Biochemist: The target is a clan AA aspartic protease from Thermoprotei: MGHVRVKAKVCDAQGARCIEAECLVDTGATLSVIPRSLARELGVEVVDRDRVETGAGVVEVDRGVALIEVEGRKTVSNVWISDVTDKVLIGAVTLELAGLKLDPRTGRLEPAQLLLHRLA

The starting minibinder is: MLKLLAVSEDGEIFPSSSEAENLEDMAKVIVEELNEEFPDIVDLDLDKKPKVFDQGDGIIQMVFYNKKGRAYPAIVKKEDN

Predicted structure:
Amino acid sequence: MGHVRVKAKVCDAQGARCIEAECLVDTGATLSVIPRSLARELGVEVVDRDRVETGAGVVEVDRGVALIEVEGRKTVSNVWISDVTDKVLIGAVTLELAGLKLDPRTGRLEPAQLLLHRLA
Amino acid sequence: MLKLLAVSEDGEIFPSSSEAENLEDMAKVIVEELNEEFPDIVDLDLDKKPKVFDQGDGIIQMVFYNKKGRAYPAIVKKEDN
């Protein structure tokens, strides 16, 4: 089975350049992932590098900052810039900051106060 | 009145219950909490103004940056009683 698909608006950190794209929701990814060609097109700059553990060992991945709007919810979050896929991946941190969760019954993103229930 | 719900560091989210009367005071609170919780990790660029936007449902995001450009989002709730 493939990933849940959503339309999202993906922009550089300032919201100056944006596109709407079909993205994949991947809650197994900590940060959202933007393909390199799209990052270049939008002006998403590399601000740091991360070391990410994978099944094949530790790899280094570029880090940027992007503004992502999904389900009408805007959030600015850290992202990885990588060609691991040709589509944008919406990761767990982006969803949590936007107050959204994946509903497994419908395969859709739903509003949630995930930060508050973790605090309890 | 504003209530800080959480600050975020490098993919993790940490709860708070601090309050402030306005955005300017809340920014000071958030900077203090980020520095207190992560004194050796967060190197905030205090010359940059945080990005502020309304997410809806009474929630505001305030996003701080470190000197490398990493983002540190904070989640703030508006409480007007």
């Amino acid at each position: 089975m493939g990933h849940v698909r959503v339309k999202a608006k993906v922009c550089d950190a300032q919201g100056a350049r944006c596109i709407e794209a079909e993205c994949l929701v991947d809650t197994g990814a900590t940060l959202s992932v933007i393909p390199r060609s799209l990052a270049r097109e939008l002006g998403v700059e590399v601000v740091d590098r991360d070391r990410v553990e994978t099944g094949a060992g530790v790899v280094e991945v570029d880090r940027g900052v992007a503004l992502i709007e999904v389900e009408g919810r805007k959030t600015v979050s850290n992202v990885w810039i990588s060609d691991v896929t040709d589509k944008v991946l919406i990761g767990a941190v982006t969803l949590e900051l936007a107050g959204l969760k994946l509903d497994p019954r419908t395969g859709r993103l739903e509003p949630a106060q995930l930060l508050l229930h973790r605090l309890a | 009145m504003l209530k800080l719900l959480a600050v975020s560091e490098d993919g993790e989210i940490f709860p708070s219950s601090s309050e402030a009367e306005n955005l300017e005071d809340m920014a000071k609170v958030i900077v203090e909490e980020l520095n207190e919780e992560f004194p050796d990790i967060v190197d905030l660029d205090l010359d940059k103004k945080p990005k502020v936007f309304d997410q809806g449902d009474g929630i505001i995001q305030m996003v701080f940056y470190n000197k490398k450009g990493r983002a540190y989002p904070a989640i703030v709730k508006k409480e007007d009683n």

Structural biologist: All structures and binding outcomes here are computed predictions, not measurements.

Biochemist: The first trial is K51L/F53V. Binder Lys51 grazes target Ala13, Gln14 and Val76, while Phe53 rests against target Lys74, Thr75 and Val76. Is this variant predicted to bind more tightly than the start?

Structural biologist: Yes, it is predicted to, and it becomes the running best. Leu51 settles against target Val76, Val53 keeps only Lys74, and target Thr75 now hydrogen-bonds to binder Gln55 instead of Gln61. Leucine may suit the nonpolar valine better than lysine does, though neither mutation can be credited alone.

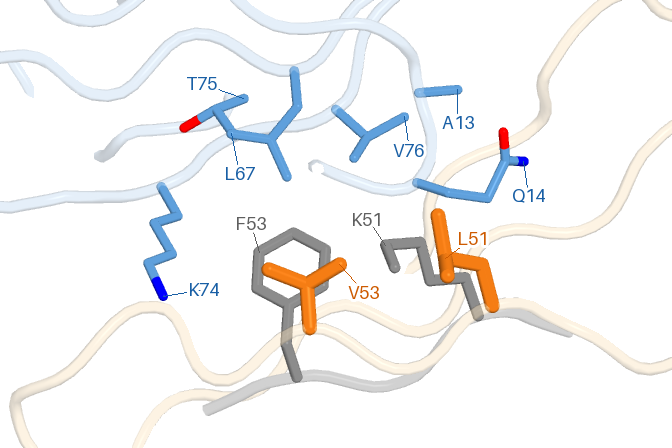
K51L/F53V, with old side chains gray, new ones orange, and target residues including Lys74, Thr75 and Val76 blue. Throughout, dashed lines are the polar contacts of just the one model drawn; only those that persist from model to model count as bonds in the text.

Biochemist: Does L51M/D57N weaken or strengthen the modelled association? Binder Leu51 touches target Val76, and Asp57 forms a salt bridge with target Arg73.

Structural biologist: Neither, by prediction, so the running best stays. Met51 adds contact with target Ala13 and Gln14, while neutral Asn57 loses the bridge. The effects may be small or may cancel.

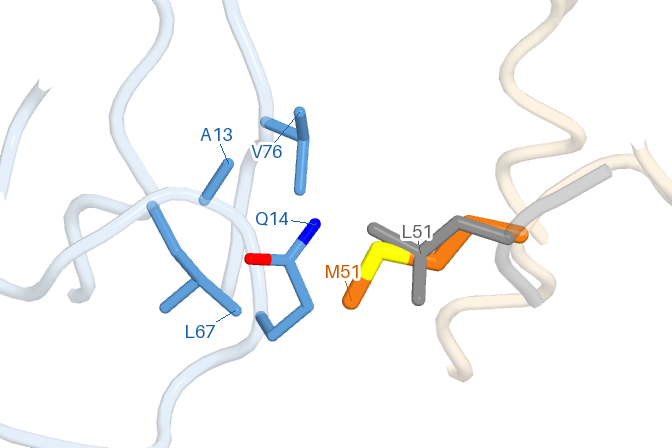
L51M beside target Ala13, Gln14, Leu67 and Val76.

Biochemist: Is A6W/A71H bad news for computed binding? Binder Ala6 brushes target Leu119; Ala71 lies against target Val65 and makes a backbone hydrogen bond to Asn78.

Structural biologist: Yes, predicted binding is weaker. Trp6 reaches target Glu96, Leu97 and Leu115, and His71 keeps alanine's contacts, but binder Asp10 and Gln55 lose some of theirs. Either ring might nudge the binder's sheet out of position.

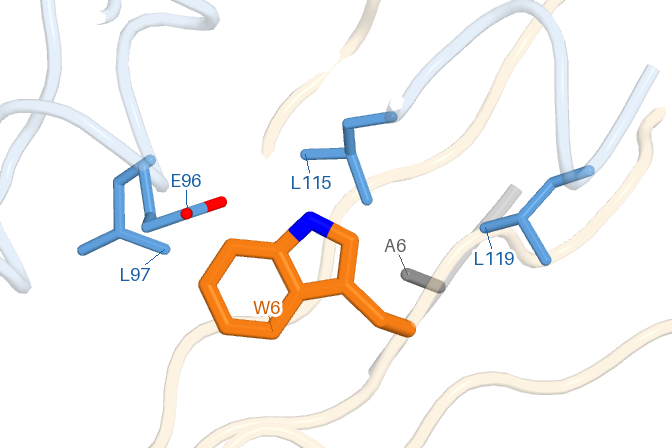
A6W with target Glu96, Leu97, Leu115 and Leu119.

Biochemist: Does L5N/D57Q weaken the predicted interaction? In the running best, Leu5 has no stable partner, and Asp57 pairs with target Arg73.

Structural biologist: No, the modelled interaction is essentially unaffected. Asn5 finds no partner either, and Gln57 only skims target Arg73. That loop's salt bridge again looks dispensable.

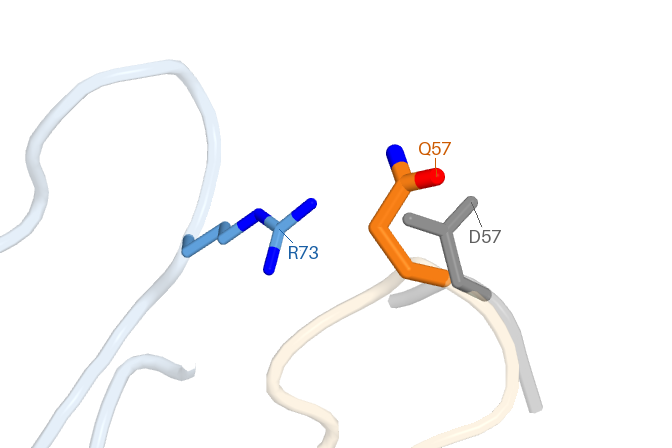
D57Q next to target Arg73.

Biochemist: Would A6K be expected to compromise the binder's hold? Its Ala6, on the first strand, scarcely reaches target Leu119.

Structural biologist: Unlikely; the predicted hold stays about the same. Lys6 forms a salt bridge with target Glu96 and hydrogen-bonds to its backbone, while binder Asp10 loses its bond to target Asn78. That loss, or the cost of stripping water from the charges, may offset the gain.

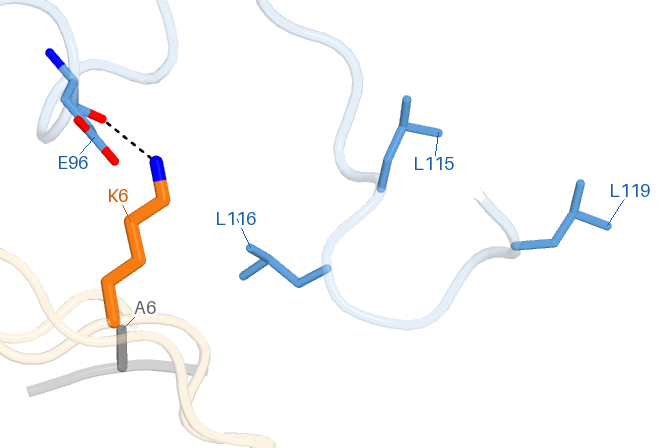
A6K among target Glu96, Leu115, Leu116 and Leu119.

Biochemist: Is D10W/R70Y expected to bind more tightly than the running best? Binder Asp10 pairs with target Arg63 and hydrogen-bonds to Asn78. Binder Arg70 bridges to target Asp48 and Asp50, close to the like-charged Arg63.

Structural biologist: No, about as tightly in the prediction. Trp10 leans on target Leu31, Arg63 and Asn78; Tyr70 touches target Val47 and hydrogen-bonds to Asp48 and Arg63. Aromatic packing, new hydrogen bonds and less repulsion may repay the lost salt bridges.

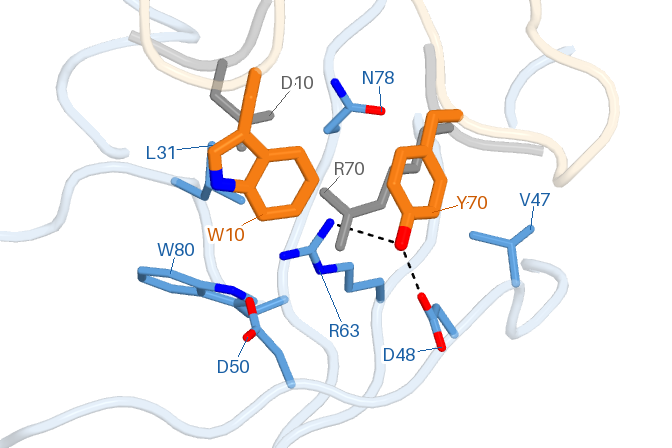
D10W/R70Y with target Leu31, Val47, Asp48, Asp50, Arg63 and Asn78.

Biochemist: Does K68T weaken or strengthen the computed association? Lys68, in a binder loop, forms a salt bridge with target Asp48.

Structural biologist: It is predicted to do neither. Thr68 hydrogen-bonds to the same aspartate, so a neutral polar partner seems sufficient.

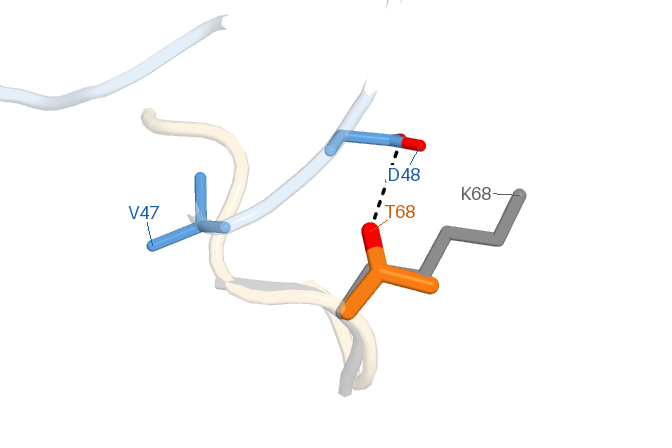
K68T beside target Val47 and Asp48.

Biochemist: Is E79L bad news for predicted binding? Glu79, on the binder's fifth strand, makes no lasting target contact.

Structural biologist: Neither good nor bad, as computed. Leu79 makes none either, which probably explains the indifference.

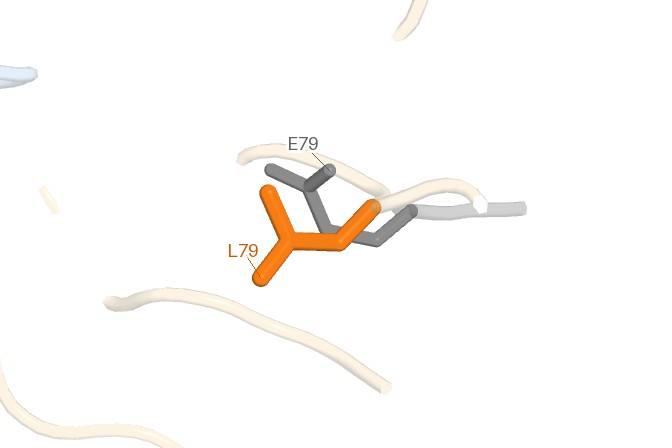
E79L, with no target residue near enough to draw.

Biochemist: Does G11A weaken the modelled interaction? Gly11 sits in a binder loop, just brushing target Val93.

Structural biologist: No, the predicted interaction tightens, and G11A joins K51L/F53V in the running best. Ala11 only grazes target Thr30 and Val93, so contacts hardly explain it. Perhaps the methyl group steadies the loop while adding little bulk.

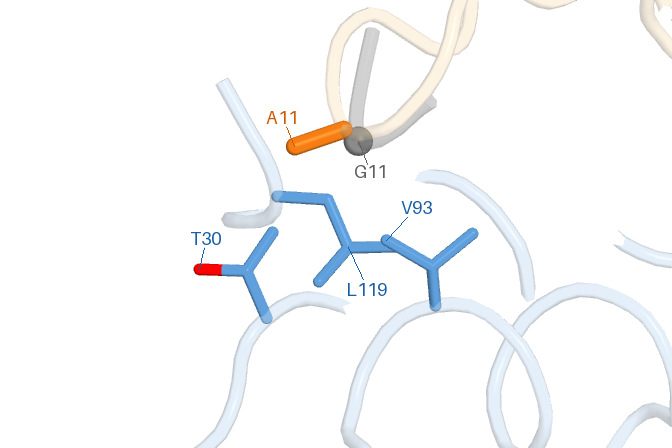
G11A near target Thr30, Val93 and Leu119.

Biochemist: Would A71N be expected to compromise the hold? Binder Ala71 meets target Val65 and has that backbone bond to Asn78.

Structural biologist: Yes, the predicted hold is far weaker. Asn71 keeps both contacts and adds a hydrogen bond to target Asn78, but binder Tyr65 comes away from target Val65. Together with the histidine trial, this suggests little room for a larger, polar side chain.

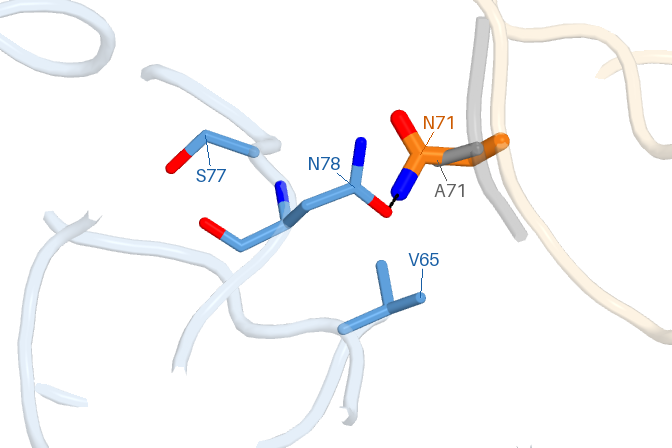
A71N with target Val65, Ser77 and Asn78.

Biochemist: Is S8D/V63L expected to bind more tightly than the running best? Binder Ser8 skims target Leu97, and binder Val63 sits against target Val76.

Structural biologist: No, it is predicted to bind far less tightly. Asp8 brushes target Val93 and Leu97, Leu63 still meets target Val76, and binder Asp10 and Gln55 each lose hydrogen bonding. A charge beside nonpolar residues could be costly, as could crowding by leucine; this trial cannot separate them.

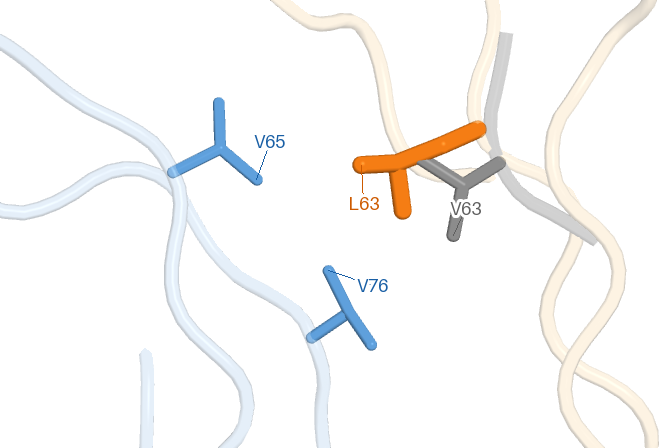
V63L beside target Val65 and Val76.

Biochemist: Does A11Y/V53Q weaken or strengthen the predicted association? Binder Ala11 lightly touches target Thr30 and Val93, while Val53 rests on target Lys74.

Structural biologist: It weakens the modelled association. Tyr11 spreads over target Thr30, Leu31 and Trp80, and Gln53 keeps Lys74. Binder Asp10 and Arg70 lose packing against target Leu31 and Arg63, respectively. Tyrosine may displace its neighbours, though glutamine could share the blame.

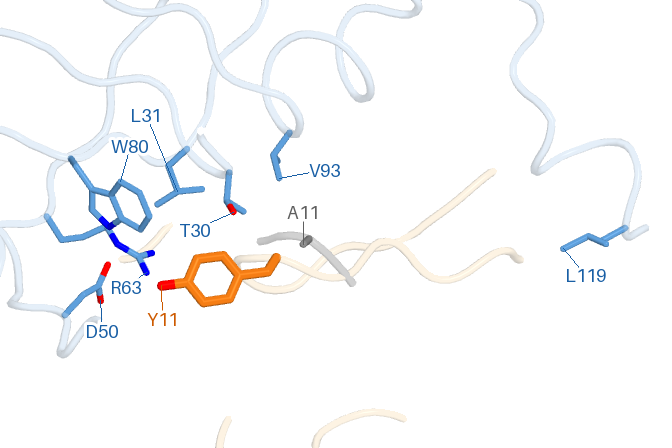
A11Y among target Thr30, Leu31, Arg63, Trp80 and Val93.

Biochemist: Is A11L/I13V bad news for predicted binding? Binder Ala11 has those same light contacts, and Ile13 lies against target Glu96, Leu116 and Leu119.

Structural biologist: Yes, computed binding falls. Leu11 presses on target Thr30 and Val93, but Val13 retains only Leu119. Shortening isoleucine may sacrifice useful packing, or leucine may be too large for the loop.

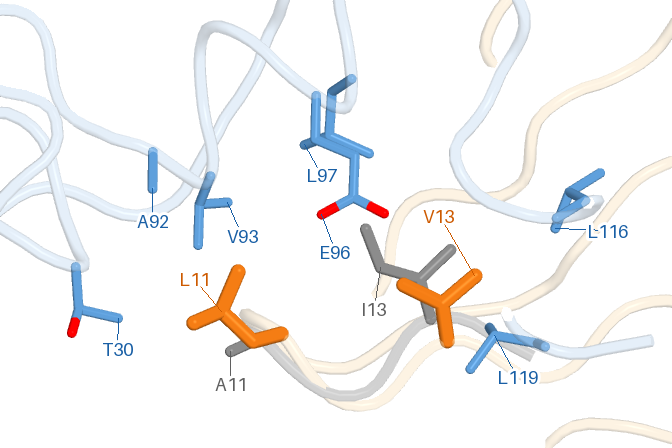
A11L/I13V with target Thr30, Val93, Glu96, Leu116 and Leu119.

Biochemist: Does Q55Y/P73L weaken the computed interaction? Binder Gln55 touches target Arg73 and Ala98, and hydrogen-bonds to Thr75 and the backbones of Lys74 and Leu97. Binder Pro73 rests on target Leu97.

Structural biologist: Yes, the predicted interaction weakens greatly. Tyr55 keeps only the bond to target Thr75. Leu73 still touches target Leu97, but binder Ile75 shifts from there to target Leu116. Tyrosine probably cannot reproduce the amide's backbone bonds, although replacing proline may also matter.

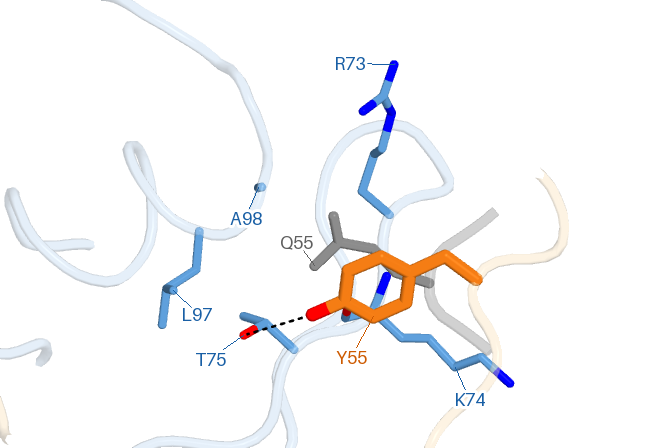
Q55Y among target Arg73, Lys74, Thr75, Leu97 and Ala98.

Biochemist: Would E37N compromise the modelled hold? Glu37, in the binder's helix, has no persistent target contact.

Structural biologist: Unlikely; the hold is expected to stay about the same. Asn37 also lacks a partner, so the position seems to lie outside the interface.

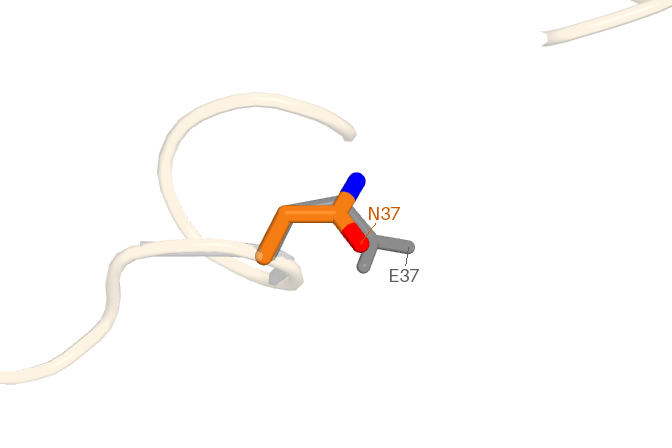
E37N, with no target residue close enough to show.

Biochemist: Is L51H/Q61Y expected to bind more tightly than the running best? Binder Leu51 contacts target Val76; Gln61 touches target Thr75 and Val76 and hydrogen-bonds to the latter's backbone.

Structural biologist: No, less tightly by prediction. His51 hardly reaches target Val76. Tyr61 touches target Thr75 and Leu97 and bonds to the Leu97 backbone, while binder Gln55 loses its bonds to both. Poorer coverage of the valine and competition with Gln55 are both plausible causes.

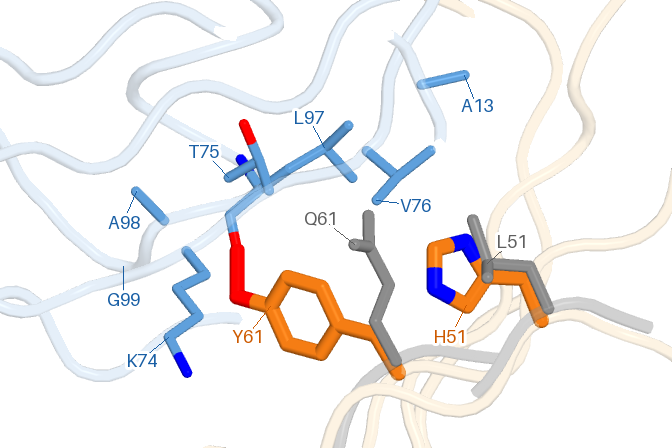
L51H/Q61Y with target Ala13, Thr75, Val76 and Leu97.

Biochemist: Which design is best overall?

Structural biologist: The one carrying G11A/K51L/F53V, predicted to bind far better than the start, with a confidently modelled interface: MLKLLAVSEDAEIFPSSSEAENLEDMAKVIVEELNEEFPDIVDLDLDKKPLVVDQGDGIIQMVFYNKKGRAYPAIVKKEDN

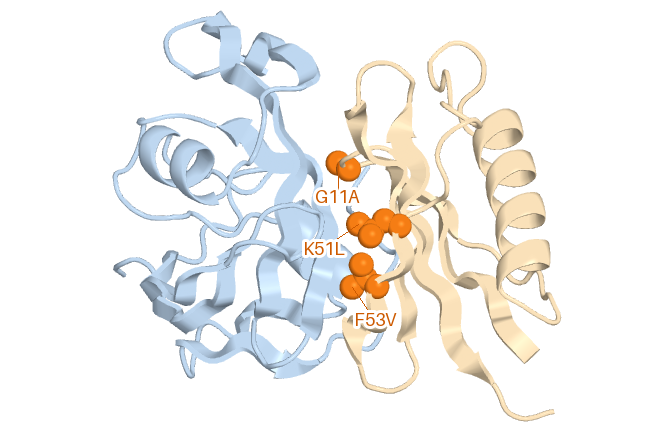
The final complex, with the target pale blue, the binder pale orange and the side chains changed by G11A/K51L/F53V as orange spheres.

Biochemist: What does this target want from a binder?

Structural biologist: The predictions favor a sheet with modest nonpolar side chains: binder Leu51 and Val63 against target Val76, Val53 against target Lys74, Pro73 and Ile75 against target Leu97, and Ile13 against target Leu116 and Leu119. They also favor glutamines at binder positions 55 and 61 to bond with the target's backbone, and alanines at 11 and 71. The salt bridges from binder positions 10, 57, 68 and 70 appear replaceable.

The predictions argue against enlarging either alanine, disturbing the glutamines' bonds or placing a negative charge at binder position 8, although most of those warnings come from paired mutations. Extra contacts seem to offer little when they cost a neighbour its own.